Side-chain swaps in a minibinder against a Paraburkholderia cytoplasmic protein

The target is a cytoplasmic protein from Paraburkholderia, or possibly one domain of it. Its site spans helices and loops and is largely polar, with histidines, asparagines, tyrosines and an arginine.

Target sequence: MSDENYDVDAAVTHLNAHAHADSNGRCAAYVRQALAAGGIVIPQGPAVNYAKNYGPVLREHGFIEVSASELITPRKGDTAVIQPYPGGNVAGHITMYNGQRWVSDFRQNDMWGGPGYRQNKPAYKVYRWQGAQ

Starting binder, 74 residues: MELSLEEKRKLYKIAERRAERIRKRLKRLYKKAKKVMPPEIAYFIMQMLMDIVEDAMDEFAKRLFGVSIDELFQ

Co-folded model of the target and the binder:
């Protein structure tokens, strides 16, 4: 309803405070909680159990998909939704750019987060809050 | 007795290292559970158990320091 006041800084601050050095398969929960800290409350349920399903959910909450050319310089709050690859986590991955690095349940070195995603480069989309200046 | 913000952060980090050991054990349990149950069920159980650990860490911060984790690291 009223997503005008999404506080991307609050979301990023929450994520930075909670993220760990290593992944424990909690990316969706951590990003959802960060969104909630910024004022976007996504209720728990089957549609949000898996990171891979967040694209449509983010669009319902005022995010739009970012073009490939715009991905060269990510902006704070940009949220990547990455599909699973064979042998990887069935949930896929979701991660948010904090202005300096990508963060999920852990502090990542790049958008892919680890060698599995980096090698496989499965389908992905990046979403940006529509009200961002 | 009043702890400084830096002392609170140090104590939290000690507890967090212990919580991380528990999370790693749960991750190993999840890998084994996938062999004996549908992956969706194993994933849900792992997420529920991880929520318990995170709730305990949130409560630890609130009860011992009077602040949330967010406030502790702002």
């Amino acid at each position: 309803m009223s997503d005008e006041n999404y506080d991307v800084d609050a979301a990023v601050t929450h994520l930075n405070a909670h993220a760990h050095a290593d992944s424990n398969g909690r990316c969706a929960a951590y990003v959802r909680q960060a969104l909630a800290a910024g004022g976007i409350v996504i209720p728990q349920g089957p549609a949000v159990n898996y990171a891979k399903n967040y694209g449509p959910v983010l669009r319902e909450h005022g995010f739009i998909e970012v073009s490939a050319s715009e991905l060269i310089t990510p902006r704070k709050g940009d949220t990547a939704v990455i599909q699973p690859y064979p042998g990887g986590n069935v949930a896929g991955h979701i991660t948010m750019y904090n202005g300096q690095r990508w963060v999920s349940d852990f502090r990542q070195n790049d958008m892919w987060g680890g060698p599995g995603y980096r090698q496989n480069k499965p389908a992905y989309k990046v979403y940006r809050w529509q009200g961002a200046q | 007795m009043e702890l400084s913000l830096e002392e609170k952060r140090k104590l939290y980090k000690i507890a967090e290292r212990r919580a991380e050991r528990i999370r790693k054990r749960l991750k190993r349990l999840y890998k084994k559970a996938k062999k004996v149950m549908p992956p969706e069920i194993a994933y849900f159980i792992m997420q529920m158990l991880m929520d318990i650990v995170e709730d305990a860490m949130d409560e630890f911060a609130k009860r011992l320091f009077g602040v949330s984790i967010d406030e502790l690291f702002q």

All structures and effects on binding described here are computed, and none has been tested by experiment.

At the start, binder helix 1 lies along the target loop from H20 to N24. Helix 2 meets target G25, R26 and Y30 and reaches the loops bearing N49, Y50 and A91, while helix 3 rests against target H14 and H18. Every swap is made in the binder, and each variant is built from and compared with the working design, the best one so far.

(1) E16D, Y43W and D51P are made together. Binder E16 hydrogen-bonds to target H20, binder Y43 contacts target N49, Y50 and A91, and binder D51 forms a salt bridge with target R26. The set is expected to hurt binding greatly. No reliable binding arrangement emerges. Proline plausibly disrupts helix 2 while removing a charge partner for the arginine, although its effect is not isolated.

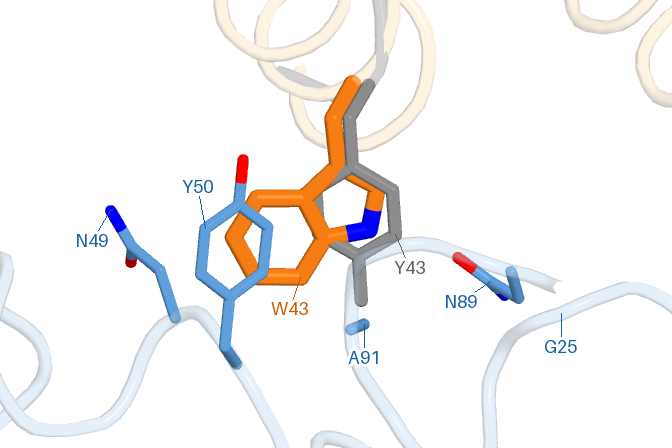
Y43W, overlaid on the earlier design's pose, with the old side chain in gray, the new in orange and target G25, N49, Y50, N89 and A91 in blue. Only one of the repeated predictions is pictured each time, with dashes for its possible hydrogen bonds; a bond that most other predictions lack is treated as absent in the text.

(2) F44L replaces a helix 2 phenylalanine that has no consistent contact with the target. The swap is expected to help. The leucine rests against target N49, although binder Y43 loses its hydrogen bond to that residue's backbone. A smaller nonpolar side chain may fit better beside this loop. F44L enters the working design.

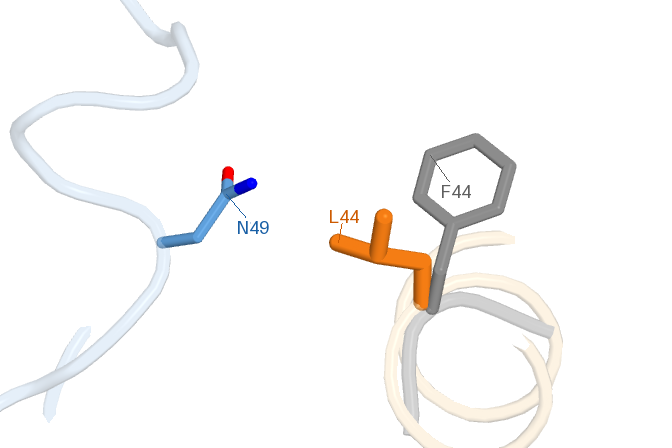
F44L beside target N49.

(3) E20M, K24E and Y30F all alter helix 1. Binder E20 hydrogen-bonds to target N24, binder K24 grazes target D22 and N24, and binder Y30 grazes target N89. Together they are expected to hurt severely, and the binder can no longer be placed with confidence. A new negative charge near target D22 may contribute.

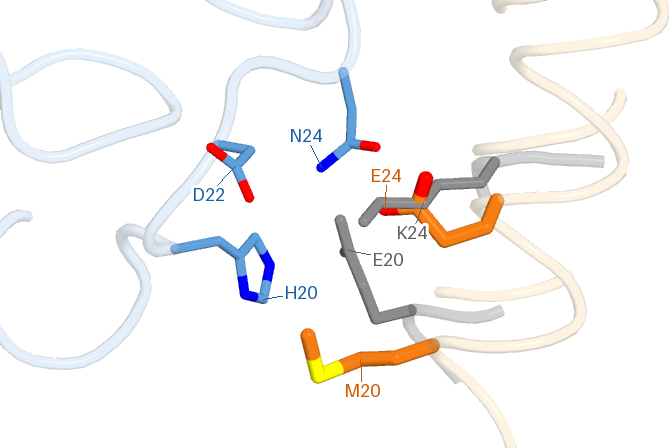
E20M and K24E near target H20, D22 and N24.

(4) I69Q puts an amide in helix 3, where isoleucine lies against target A17 and H18. This is expected to hurt considerably. Glutamine makes no lasting contact, and binder E16 and E20 lose their hydrogen bonds, despite new contacts elsewhere. The target's methyl group and histidine ring probably prefer a nonpolar neighbor.

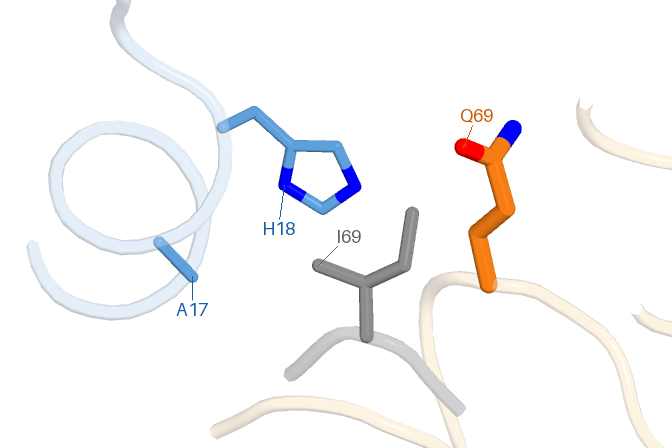
I69Q with target A17 and H18.

(5) R23H, Y43E and D70G span the three helices. Binder R23 contacts target H20 and N24, binder Y43 covers target Y50 and A91, and binder D70 hydrogen-bonds to target H14 and H18. The combination is expected to hurt badly and yields no dependable complex. Losing either the aromatic packing or the histidine bonds could be responsible.

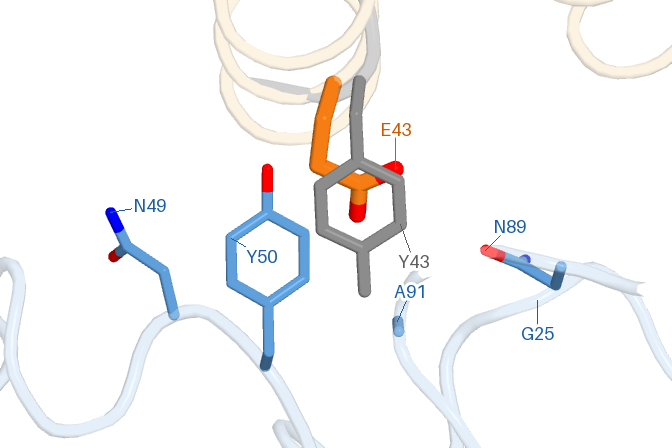
Y43E, overlaid on the earlier design's pose, with target G25, N49, Y50, N89 and A91.

(6) R23A truncates the helix 1 arginine that hydrogen-bonds to target H20 and lies against H20 and N24. It is expected to hurt. Alanine only brushes target N24, and a salt bridge gained between binder E54 and target R26 does not compensate. The arginine's reach toward the loop appears useful in this design.

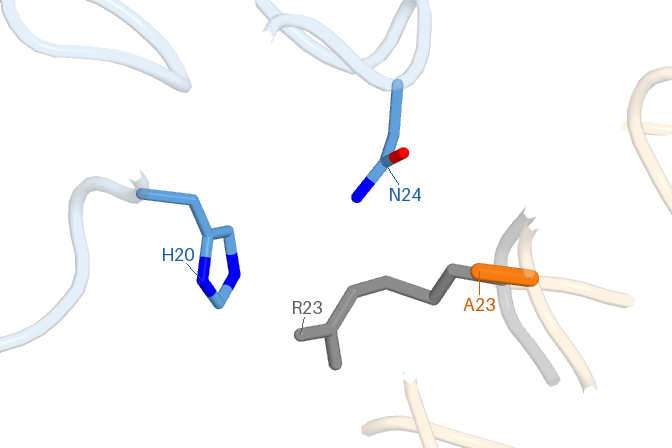
R23A with target H20 and N24.

(7) E16L, R23Q and K27L remove charges from helix 1. Binder E16 and R23 hydrogen-bond to target H20, and binder K27 to the backbone of target S23. The trio is expected to hurt a great deal. All of those bonds disappear, though binder L27 still rests on target N24 and binder E20 switches its bond from target N24 to H20. The loop seems to need polar partners, but no single swap can be blamed.

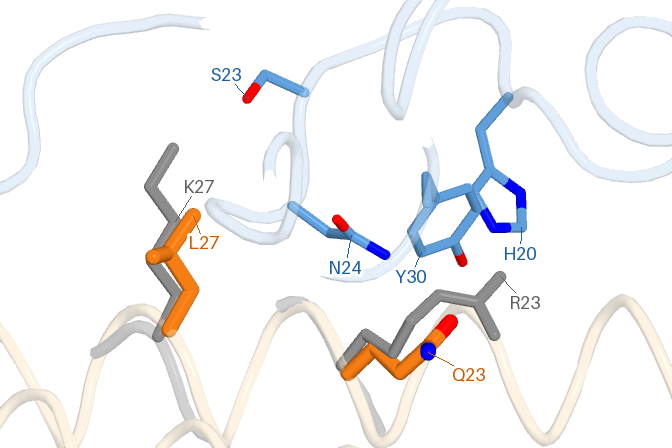
R23Q and K27L with target H20, S23, N24 and Y30.

(8) E20S shortens the helix 1 glutamate that hydrogen-bonds to target N24. Predicted binding is essentially unchanged, and the swap is not kept. Serine makes no regular contact, which suggests that the lost bond contributes little.

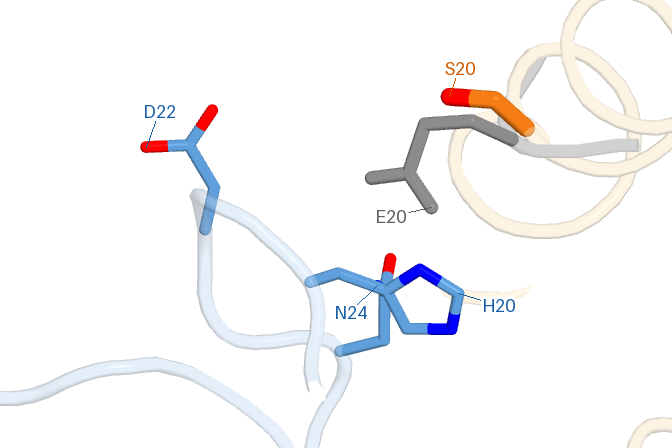
E20S near target H20, D22 and N24.

(9) E54D removes one methylene from a helix 2 acid that leans on and hydrogen-bonds to target Y30. It is expected to help greatly. Aspartate keeps both interactions and adds a salt bridge to target R26, while binder Y43 regains its bond to the target N49 backbone. The shorter side chain probably holds its carboxylate where it can serve both tyrosine and arginine. E54D is carried forward.

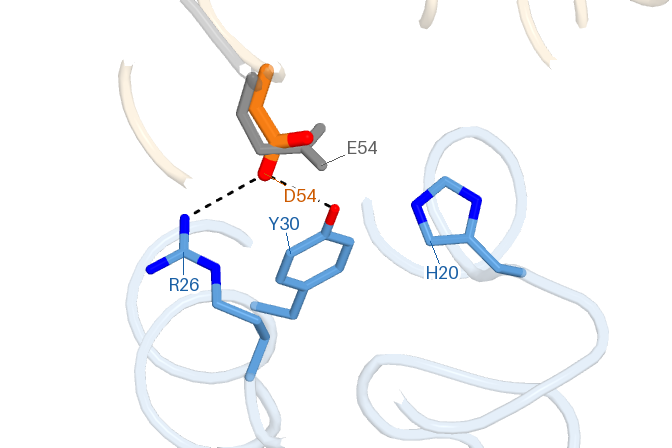
E54D with target H20, R26 and Y30.

(10) Y30K replaces a tyrosine in binder helix 1 that now has no persistent target contact. The expected effect is neutral, so tyrosine stays. Lysine only skims target N89, and contacts shift around target N49, Y50 and N89 without net benefit. The position appears peripheral.

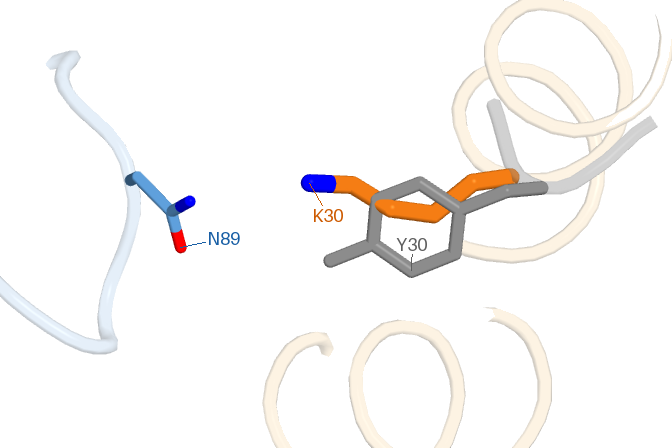
Binder swap Y30K beside target N89.

(11) M46H changes a helix 2 methionine in faint contact with target N24 and G25. It is expected neither to help nor to hurt, and the working design stands. Histidine hydrogen-bonds to the target N24 backbone, but binder E20 loses its bond to that residue and binder R23 its packing there. Gain and losses may cancel.

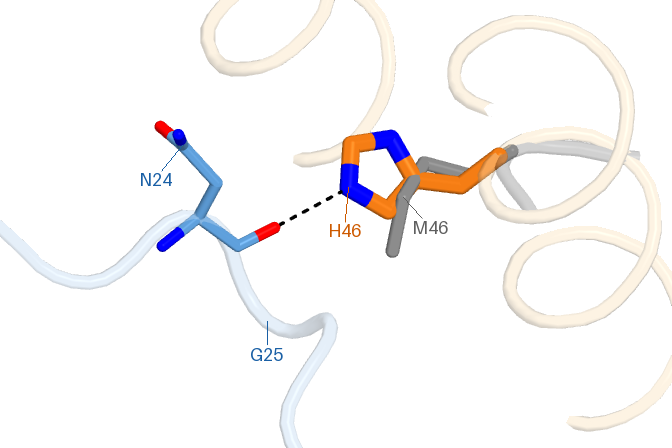
M46H with target N24 and G25.

(12) D70K reverses the charge of the helix 3 aspartate that hydrogen-bonds to target H14 and H18. The reversal is expected to hurt sharply. Lysine merely grazes target T13 and A17, binder I69 no longer covers target A17, and binder E16 loses its bond to target H20. The paired histidines likely favor a compact hydrogen-bond acceptor over a long, positively charged donor.

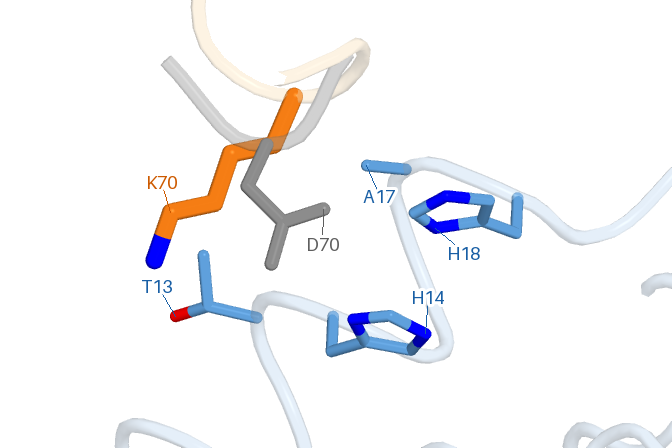
D70K with target T13, H14, A17 and H18.

(13) Y43F, M46H and F65L alter helix 2. Binder Y43 bonds to the target N49 backbone and covers target Y50 and A91, binder M46 brushes target N24 and G25, and binder F65 has no stable contact. This variant is expected to help, and it becomes the working design. Binder F43 nestles against target N49, Y50 and A91, binder H46 bonds to the target N24 backbone, and binder L65 remains unengaged. The tyrosine hydroxyl thus seems dispensable. Because M46H alone is neutral, the gain presumably involves Y43F, F65L or their interplay with it.

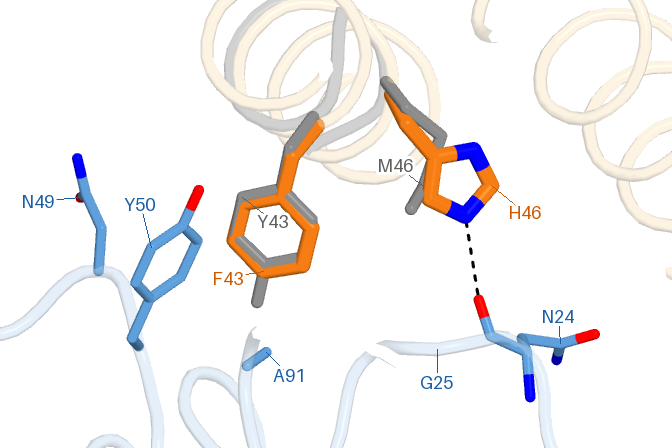
Y43F and M46H with target N24, G25, N49, Y50 and A91.

(14) R23Q, D51E and I69T come together. Binder R23 now only skims target H20 and N24, binder D51 pairs with target R26, and binder I69 covers target A17 and H18. The swaps are expected to hurt substantially. Threonine retains the packing, but glutamate loses the salt bridge, and binder E16 and D70 lose bonds to target H20 and H18, respectively. The longer acid may be misplaced for the arginine, though the other swaps could share the blame.

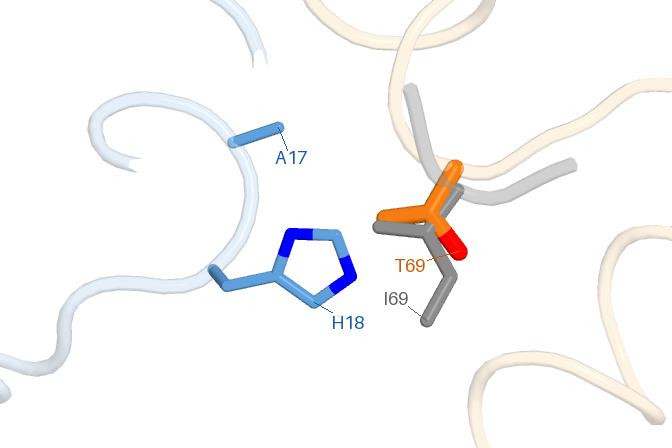
I69T with target A17 and H18.

(15) R23T, M50Y and F73L change one residue per helix. Binder R23 lightly touches target H20 and N24, binder M50 lies across target N24 and R26, and binder F73 rests on target A17. These changes are expected to hurt heavily, leaving no trustworthy placement of the binder. A rigid tyrosine might crowd the space that flexible methionine fills, but there are no contacts to confirm this.

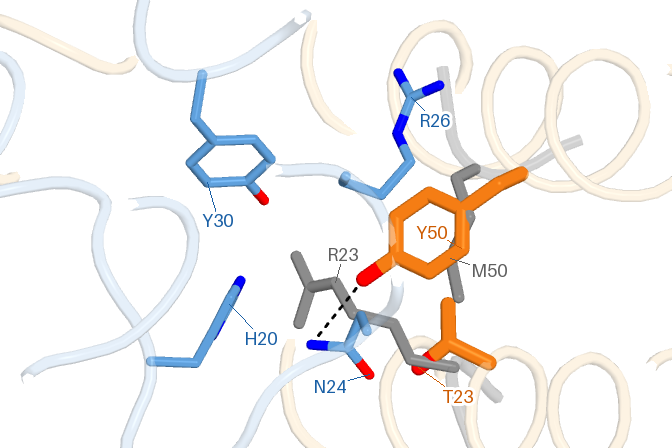
M50Y and R23T with target H20, N24, R26 and Y30.

(16) I69M offers an unbranched nonpolar side chain where isoleucine meets target A17 and H18. The swap is expected to hurt. Methionine keeps only the histidine contact, and binder F43 loses its packing against target N49. Shape therefore seems to matter here as well as nonpolar character, although the predicted penalty is smaller than for glutamine.

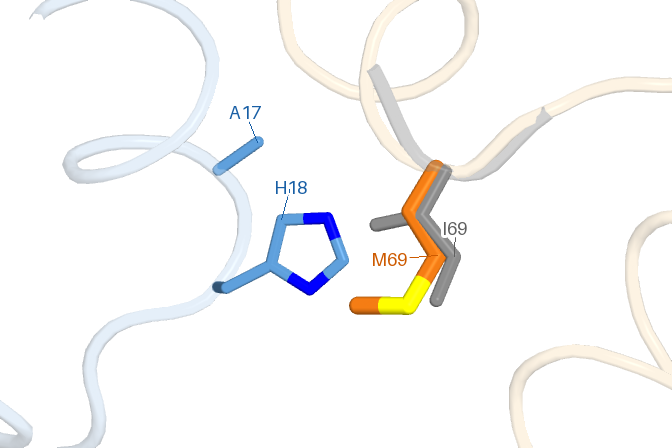
I69M with target A17 and H18.

(17) D54G deletes the side chain that links to target R26 and Y30. It is expected to hurt severely. Both links vanish, and binder Q47 loses its backbone-mediated hydrogen bonds with target G25 and R26. The aspartate probably steadies the surrounding network, and glycine may also loosen helix 2.

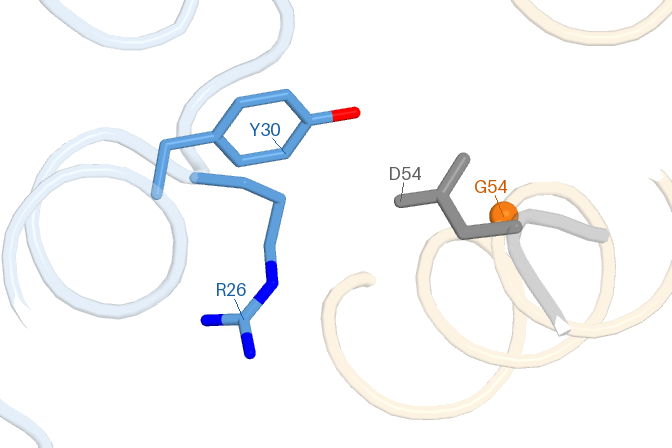
D54G with target R26 and Y30.

(18) E20Q, F43N and D54M are combined. Binder E20 grazes target H20, binder F43 covers target N49, Y50 and A91, and binder D54 links to target R26 and Y30. The variant is expected to hurt greatly. Binder Q20 and N43 make only faint contacts, while binder M54 lies against target Y30 and Q33 without the former polar bonds. Loss of the acid, the ring or both is the likely cause.

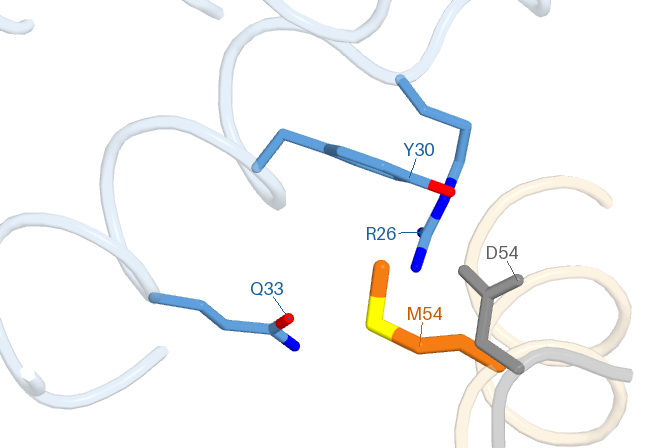
D54M with target R26, Y30 and Q33.

The best design is variant 13, which carries Y43F, F44L, M46H, E54D and F65L. Its interface is modeled with confidence, and it is predicted to bind far better than the starting binder.

Final sequence: MELSLEEKRKLYKIAERRAERIRKRLKRLYKKAKKVMPPEIAFLIHQMLMDIVDDAMDEFAKRLLGVSIDELFQ

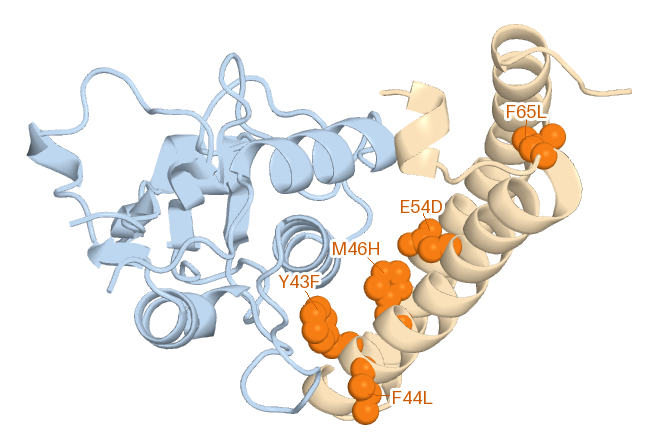
The final complex, with the target in pale blue, the binder in pale orange and side chains that differ from the start as orange spheres.

The predictions favor a binder whose helix 2 surrounds target R26, with short acids at positions 51 and 54, a hydrogen-bonding glutamine at 47 and a flexible methionine at 50. The evidence is clearest for binder D54, which also engages target Y30. Binder positions 50 and 51 are changed only in combinations, and the case for 47 rests on contacts alone. Toward target N49, Y50 and A91, the favored design presents a phenyl ring at 43, with leucine beside it at 44. In helix 3, the predictions prefer isoleucine at 69 against target A17 and H18, and aspartate at 70 for target H14 and H18.

In helix 1, they favor keeping the long polar side chains of binder E16, R23 and K27 as a group, whereas binder positions 20 and 30 tolerate serine and lysine, respectively. An added hydrogen bond, as from binder H46, need not improve predicted binding by itself. The clearest things to avoid are removing the acid at 54, reversing the charge at 70, placing glutamine or methionine at 69 and truncating 23. Proline within helix 2, a bulky ring at 50 and small polar or acidic residues at 43 also look unfavorable, on the weaker evidence of combined swaps.